Side chains in a minibinder against an HxlR-type helix-turn-helix protein

The binder covers a largely hydrophobic helical surface, edged with charged residues and flanked by a loop, on an HTH hxlR-type domain-containing protein from Actinomycetes. The structures here are modelled, so every effect on binding is a prediction too.

Target sequence: MHTAGFRNDIGVDQVECDTVSLPYRIGDKWTAHVLRALSPRRRRFTELRAGLPPVTAKVLSETLRTMERDGTVARESFDENPPRVEYELTGQGRKVLALLDLCCEWARENLVET

Starting binder, with three helices in 68 residues: SANRELMAFAPELLKGGDLKLIVRFLDAVERKGNIEELPDKPKERKEAFDKMSDQALRDVIAEIRALQ

In silico complex, binder last:
Amino acid sequence: MHTAGFRNDIGVDQVECDTVSLPYRIGDKWTAHVLRALSPRRRRFTELRAGLPPVTAKVLSETLRTMERDGTVARESFDENPPRVEYELTGQGRKVLALLDLCCEWARENLVET
Amino acid sequence: SANRELMAFAPELLKGGDLKLIVRFLDAVERKGNIEELPDKPKERKEAFDKMSDQALRDVIAEIRALQ
């Protein structure tokens, strides 16, 4: 399938949709990656970072703070040494992911040649 | 049809990157489309969205564009 391999006109770090890439950005470039990584379950910061494309801890922390501020992610901190921090999608975060997935389904149907 | 309008609008909304506006769009879709909860699976979500009347979809799009 050639549609997934050529994204030069829309950028490689945009929203990924299995066999297509959307030419759109949600939040910053990490926001969609975080939404998808948290969809199955809550995750620790280190687990989340390890599952994403290469990203610094500073950049991921900033993305998560912005998402928390916007109400798409909830953060919980536990008393441990070192402290354990976990993240999960809120109901609003799941709605944003739902729109992303809807757009991906339409892209597959309308960007597929013939 | 409303599907053509929505297909043109959803990418516009995503390109803007405003998460709060995206949430408001989906809340309006659920309200105007009588959708209590979007299904978990992407194809089922698209099907639920496709059941909305053309006018309900136009109304939601107009509402969100007025906020921009």
């Amino acid at each position: 399938m050639h549609t997934a391999g050529f994204r030069n006109d829309i950028g490689v770090d945009q929203v990924e949709c299995d066999t297509v890439s959307l030419p759109y950005r949600i939040g910053d470039k990490w926001t969609a990656h975080v939404l998808r990584a948290l969809s199955p379950r809550r995750r620790r910061f280190t687990e989340l970072r390890a599952g994403l494309p290469p990203v610094t801890a500073k950049v991921l922390s900033e993305t998560l703070r912005t998402m928390e501020r916007d109400g798409t992610v909830a953060r919980e901190s536990f008393d441990e040494n070192p402290p354990r921090v976990e993240y999960e999608l809120t109901g609003q975060g799941r709605k944003v992911l739902a729109l992303l997935d809807l757009c991906c389904e339409w892209a597959r149907e309308n960007l597929v040649e013939t | 049809s409303a599907n053509r309008e929505l297909m043109a609008f959803a990418p516009e909304l995503l390109k803007g990157g405003d998460l709060k506006l995206i949430v408001r769009f989906l809340d309006a879709v659920e309200r105007k489309g009588n959708i209590e909860e979007l299904p978990d699976k992407p194809k089922e979500r698209k099907e639920a969205f496709d059941k909305m009347s053309d006018q309900a979809l136009r109304d939601v799009i107009a509402e969100i564009r007025a906020l921009q």

Each candidate makes two binder substitutions in the template, meaning the best design so far, and is compared with it.

The first candidate carries K15I and P42H. K15 in helix 1 rests on target Y24, and P42 in helix 3 on target D101. The predicted effect is that binding gets weaker. The model finds no reliable placement for the binder, so neither substitution can be singled out.

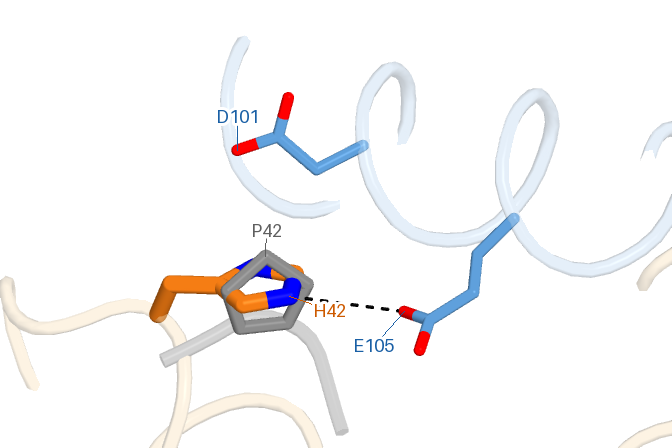
P42H beside target D101 and E105, with the old side chain gray, the new one orange and target residues blue. In every panel, a dashed line is a polar contact in that particular model; the discussion ignores those that don't recur across predictions.

L13I and K43F alter residues that only graze target L99 and E105, respectively. Should they be made, recognition of the target is predicted to deteriorate. The binding mode becomes uncertain, which such faint starting contacts do not explain.

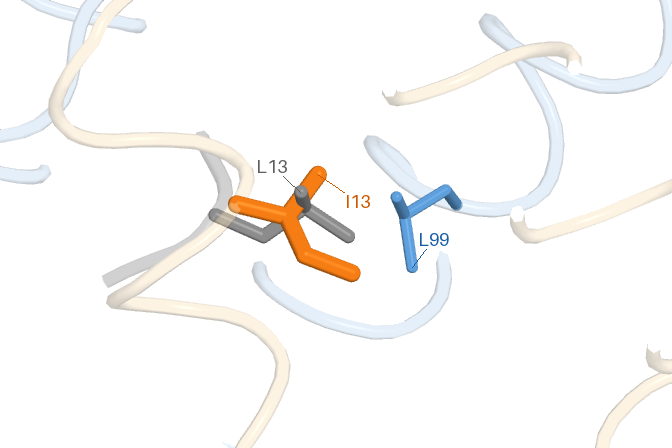
L13I beside target L99.

I22R and E30K both fall in helix 2, where I22 lies against target V96 and L99 and E30 forms a salt bridge with target K95. Consider this pair, which tends to worsen predicted binding. No dependable pose emerges. Plausibly, arginine brings charge into a hydrophobic patch while lysine repels target K95.

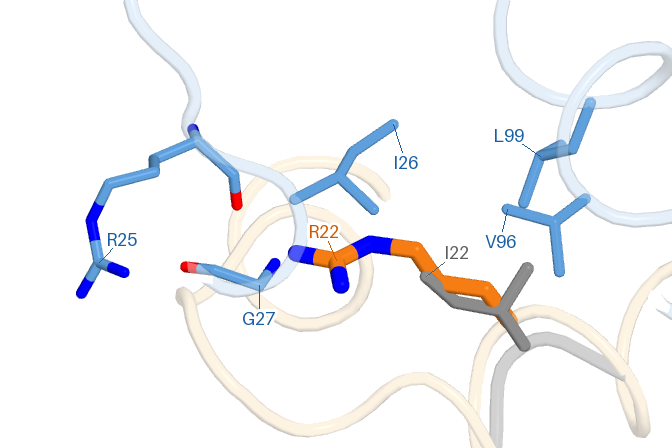
I22R, laid onto the template's pose, with target I26, V96 and L99.

L19R and P42I replace the helix 2 leucine touching target T31, D70 and T72, and the proline against target D101. Swapping them in is expected to leave a weaker binder. Its placement is unresolved; a long, charged arginine may fit the leucine's site poorly.

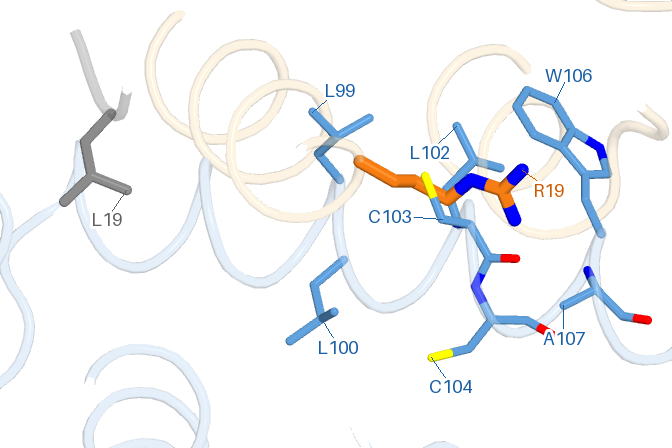
L19R, laid onto the template's pose, with target L99, L100, C103 and W106.

L6Y and F25V change a helix 1 residue with no lasting target contact and a helix 2 residue that brushes target L99. The predicted effect is weaker binding. The complex cannot be modelled with confidence, and the contacts offer little explanation.

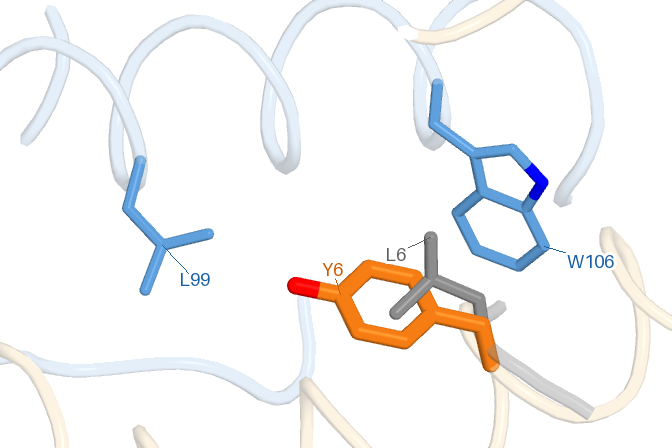
L6Y with target L99 and W106.

A10K and L38K introduce lysines where A10 skims target L99 and C103 and the loop residue L38 skims target A98. Should both be made, modelled recognition deteriorates. The binder finds no clear position, perhaps because both charges sit beside nonpolar surface.

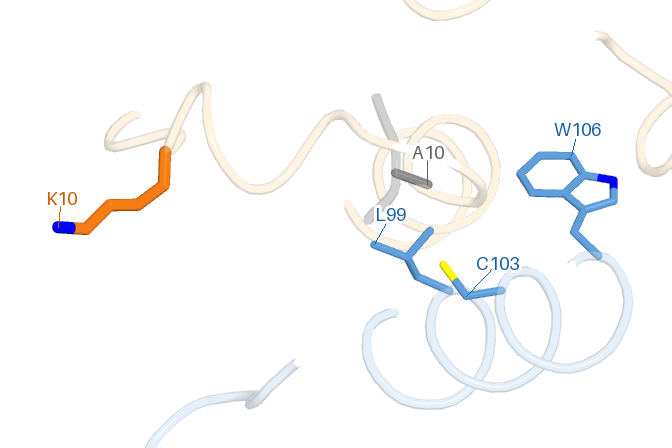
A10K, laid onto the template's pose, with target L99, C103 and W106.

L6F and P11I both lie in helix 1, where L6 has no stable partner and P11 leans on target Y24. Consider this pair, which tends to improve predicted binding greatly. I11 settles against target C103 and W106, while F6 still makes no consistent contact. Binder L14 gains target L100, although the salt bridge from binder E30 to target K95 is lost. Isoleucine probably offers more hydrophobic surface and, unlike proline, a backbone NH to support the helix, but its share is not isolated. This candidate becomes the template.

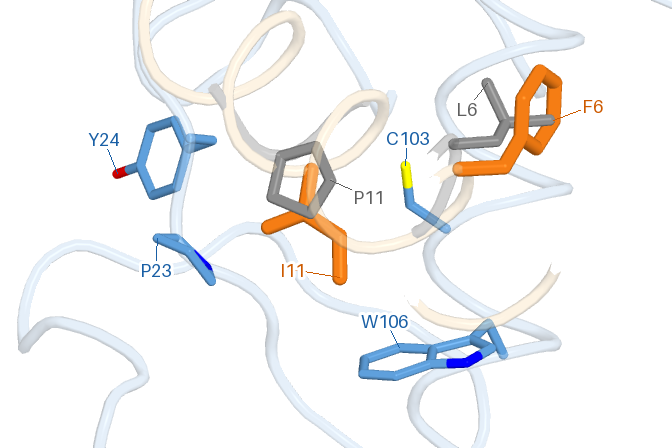
P11I and L6F with target Y24, C103 and W106.

K15R and K46Y come next. K15 now touches target P23, while K46 in helix 3 lies along target E105 and pairs with target E109. Swapping them in is predicted to leave a weaker binder. R15 hardly reaches P23. Y46 meets target L102, E105 and E109, hydrogen bonding to the last, and binder E30 regains its salt bridge. These gains may not repay the lost charge pair and looser loop contact.

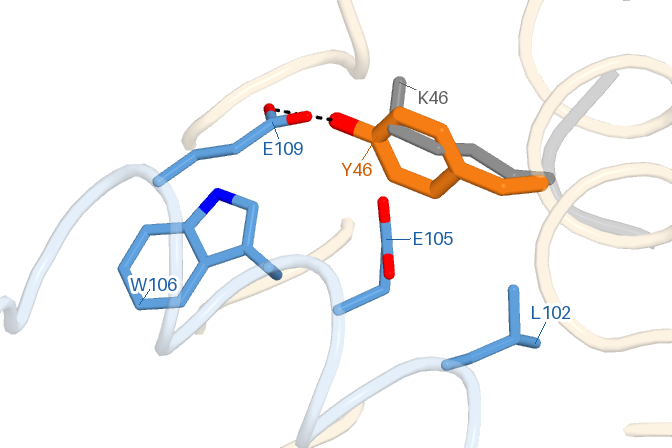
K46Y with target L102, E105 and E109.

L13F and E30I replace residues in light contact with target L99 and K95, respectively. The expected effect is that binding gets much weaker. Neither new side chain holds a contact, and binder M7, I11 and L26 lose target L102, C103 and L99, respectively. This suggests that changes at the margin can unsettle the central packing.

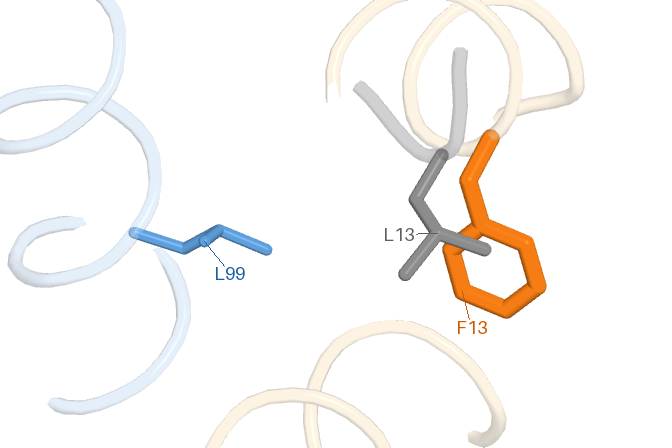
L13F beside target L99.

L14F and K43E alter a helix 1 leucine nestled among target I26, L100 and C103, and a lysine with no regular partner. Should they be made, recognition is expected to deteriorate. F14 reaches target Y24, V96, L99, L100 and C103, while E43 stays unengaged. However, binder I22 loses target L99, P42 loses target D101, and K46 loses its salt bridge. The larger ring may wedge its neighbours away.

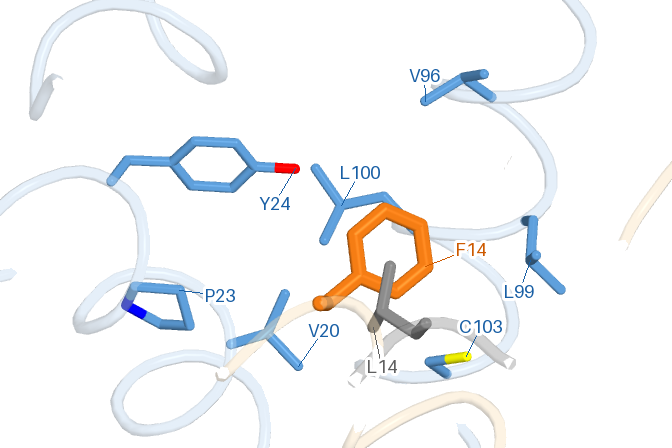
L14F among target Y24, V96, L99, L100 and C103.

V23T and K46W affect the helix 2 valine against target Q92 and the lysine paired with target E109. Consider this pair, which tends to worsen modelled binding sharply. T23 touches target K95 instead, W46 lies on target L102 and W106, and binder I11 picks up target L22. As with tyrosine, a ring at 46 may be a poor exchange for a positive charge, though the polar threonine could also be costly.

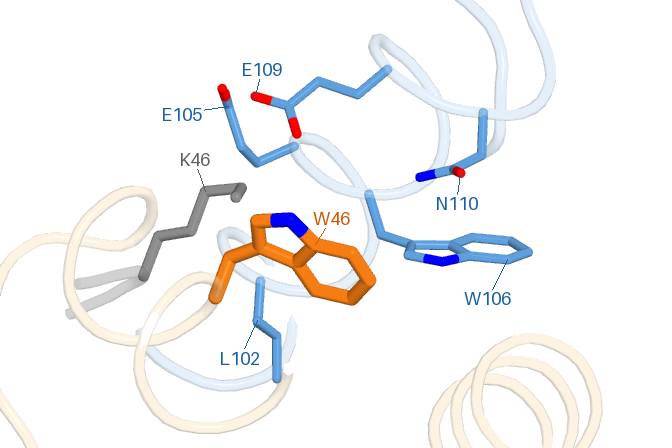
K46W with target L102, W106 and E109.

I11P and G16Q restore proline where I11 meets target C103 and W106, and replace a glycine with no persistent contact. Swapping them in is predicted to leave a weaker binder. P11 touches target Y24 and C103 but gives up W106. Q16 finds no partner, and binder D27 gains packing against target K95. Since F6 is still present, this supports a role for isoleucine at 11, although G16Q clouds the comparison.

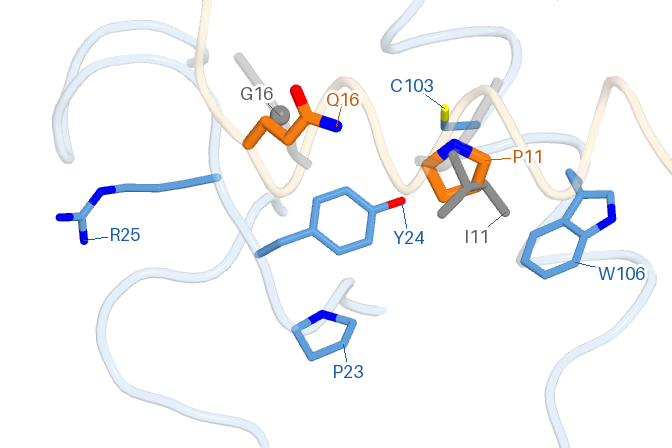
I11P and G16Q with target Y24, C103 and W106.

L13D and I22A change the leucine grazing target L99 and the isoleucine against target V96 and L99. The computed effect is far weaker binding. No trustworthy pose remains. Alanine presumably leaves a hollow, while aspartate puts charge beside a hydrophobic patch.

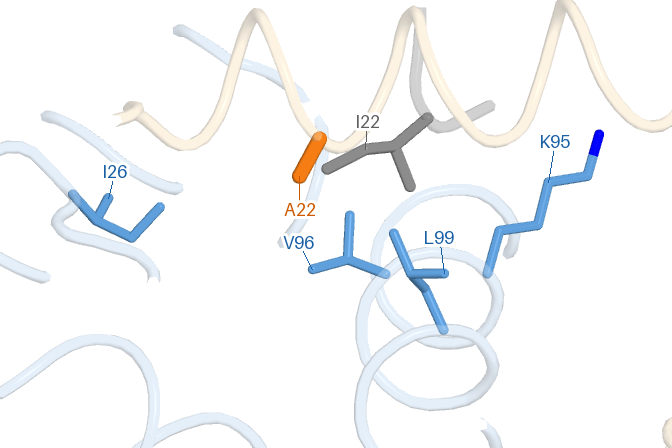
I22A with target I26, V96 and L99.

A10S and F25Y each add a hydroxyl, where A10 brushes target L99 and C103 and F25 now rests on L99. Should both be made, predicted recognition continues essentially unaltered. S10 lightly touches target L99, L102 and C103, and Y25 keeps L99. Binder F6 gains target L102 as K46 lets go of target E105. There seems to be room for the hydroxyls, and the template stays as it is.

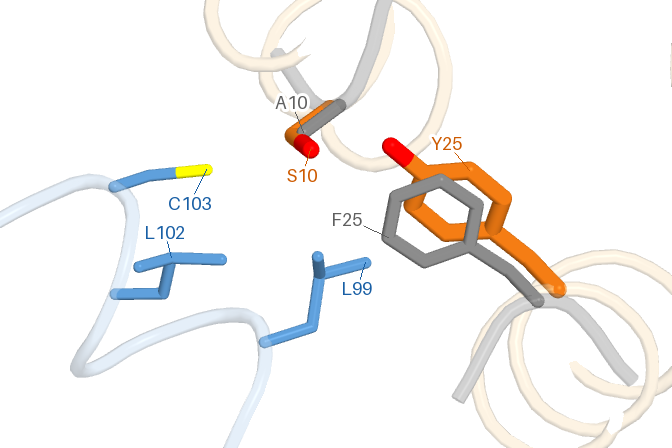
A10S and F25Y with target L99, L102 and C103.

M7I and F25W replace the helix 1 methionine spanning target L102, C103 and W106, and the ring on target L99. Consider this pair, which tends to worsen computed binding. I7 no longer reaches C103. W25 adds target L102, but binder L26 loses L99. Branched isoleucine may lack methionine's reach, and tryptophan may crowd its neighbour.

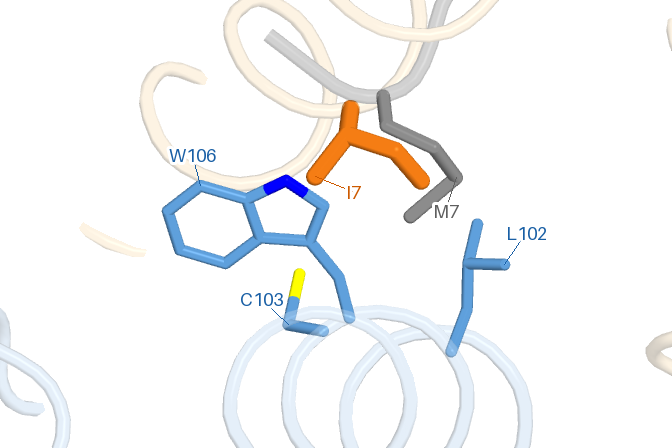
M7I with target L102, C103 and W106.

I22F and K46H alter the isoleucine on target V96 and L99 and the lysine paired with target E109. Swapping them in is expected to leave a much weaker binder. The model cannot settle on a pose. Phenylalanine may be too bulky for the site, and histidine, short and mostly neutral, is a doubtful partner for glutamate.

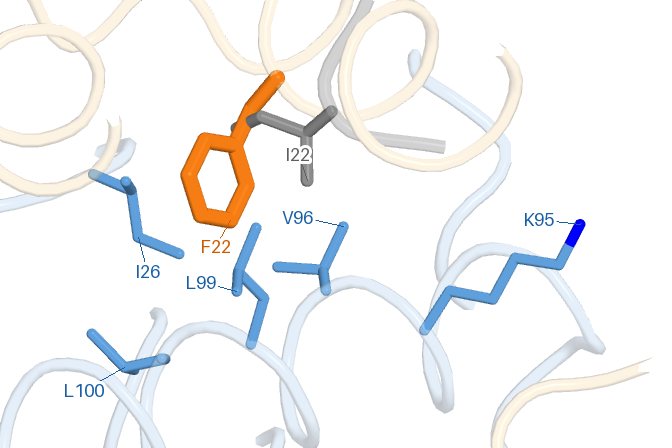
I22F with target I26, V96 and L99.

M7E and E30A replace the methionine against target L102, C103 and W106 and the glutamate just reaching target K95. The predicted effect is that binding gets far weaker. The docking is uncertain, and a carboxylate on that hydrophobic surface is a plausible cause.

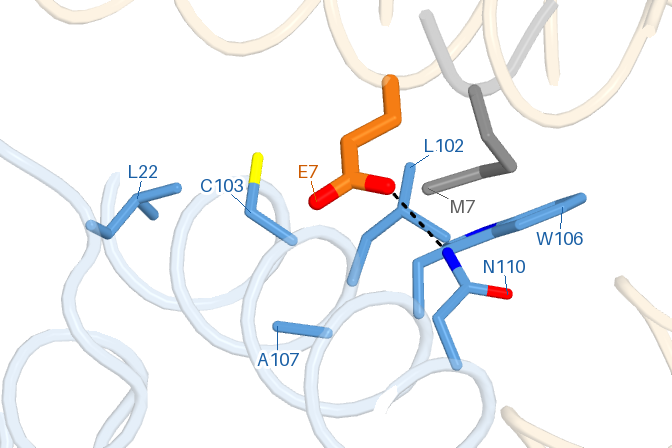
M7E with target L102, C103 and W106.

K15F and R45M remove two positive charges. K15 touches target P23, while R45 in helix 3 rests on target A98 and forms a salt bridge with target D101. Should both be made, recognition is predicted to improve greatly. The binder shifts, with F15 against P23 and M45 across target K95, A98, L99 and L102. Binder R4 now lies on target W106 and hydrogen bonds to target N110, and binder G17 makes a backbone hydrogen bond with target G27. Binder I22 loses target L99, K46 loses target E105, and D27 loses its salt bridge to target K95. Flexible, nonpolar methionine probably suits this stretch better than arginine, though the two substitutions share the result. This candidate becomes the template.

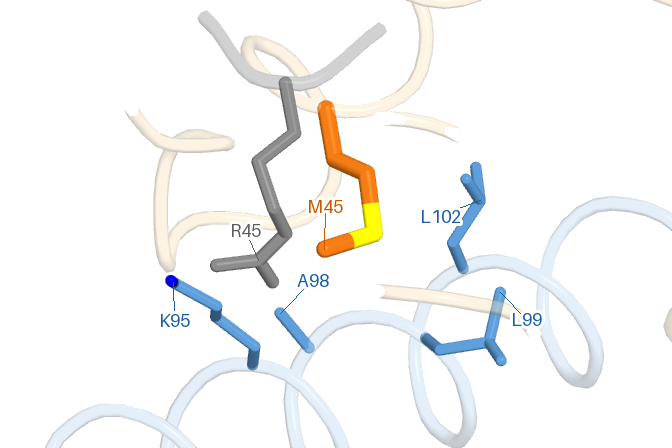
R45M with target K95, A98, L99 and L102, the old binder laid onto the new pose.

A8L and F15K change a helix 1 alanine that skims target W106 and the phenylalanine on target P23. Swapping them in is predicted to leave an about equally good binder. L8 contacts target W106 and L111, K15 lies against target L22 and Y24, and binder L38 gains target K95, while R4 loses its hydrogen bond. This hints that M45 matters more than F15, unless L8 offsets the missing ring. The template is retained.

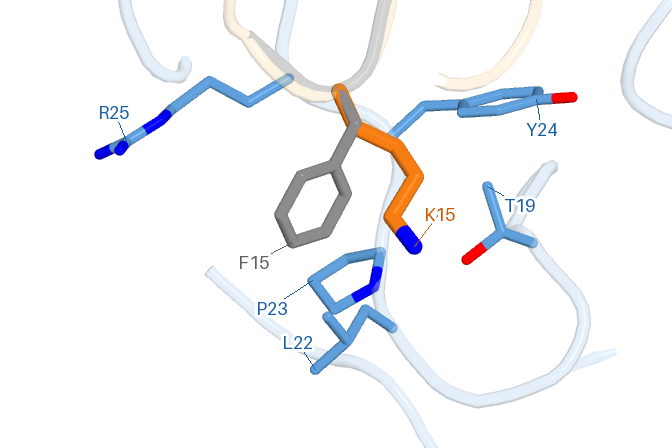
F15K with target L22, P23 and Y24.

The best design overall carries L6F, P11I, K15F and R45M. Its interface is modelled with confidence, and it is predicted to bind far better than the starting binder.

Final sequence: SANREFMAFAIELLFGGDLKLIVRFLDAVERKGNIEELPDKPKEMKEAFDKMSDQALRDVIAEIRALQ

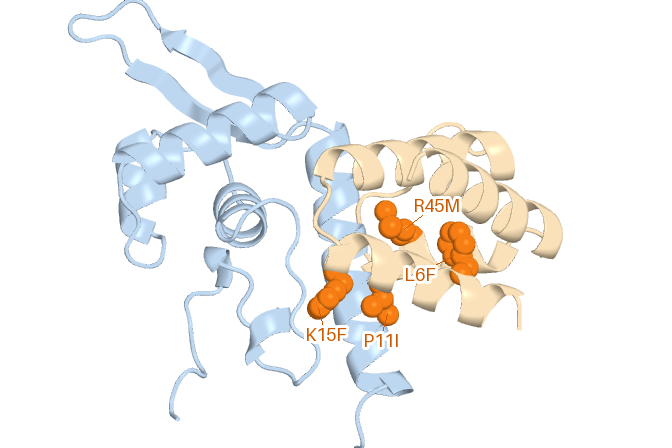
The final complex, target pale blue and binder pale orange, with side chains that differ from the start as orange spheres.

The predictions favor a well-fitted hydrophobic face against this target. In binder helix 1, that means flexible methionine at 7 and aliphatic side chains at 11 and 14, covering target Y24, I26 and the stretch from L99 to A107. In helix 2, binder L19, I22 and L26 gather around target V96, with phenylalanine or tyrosine at 25 on target L99. In helix 3, binder P42, M45 and F49 converge on target L102. Polar contacts line the rim: binder R4 with target N110, G17 with target G27, D27 with target Q92, and E30 and E37 with target K95.

Because substitutions come in pairs, the cautions are inferences. The predictions disfavor charge at binder positions 7, 10, 19 and 22, a much smaller or larger residue at 22, extra bulk at 14, proline at 11 and rings in place of K46. They favor side chains that fit without displacing their neighbours, since new contacts alone often fail to improve modelled binding.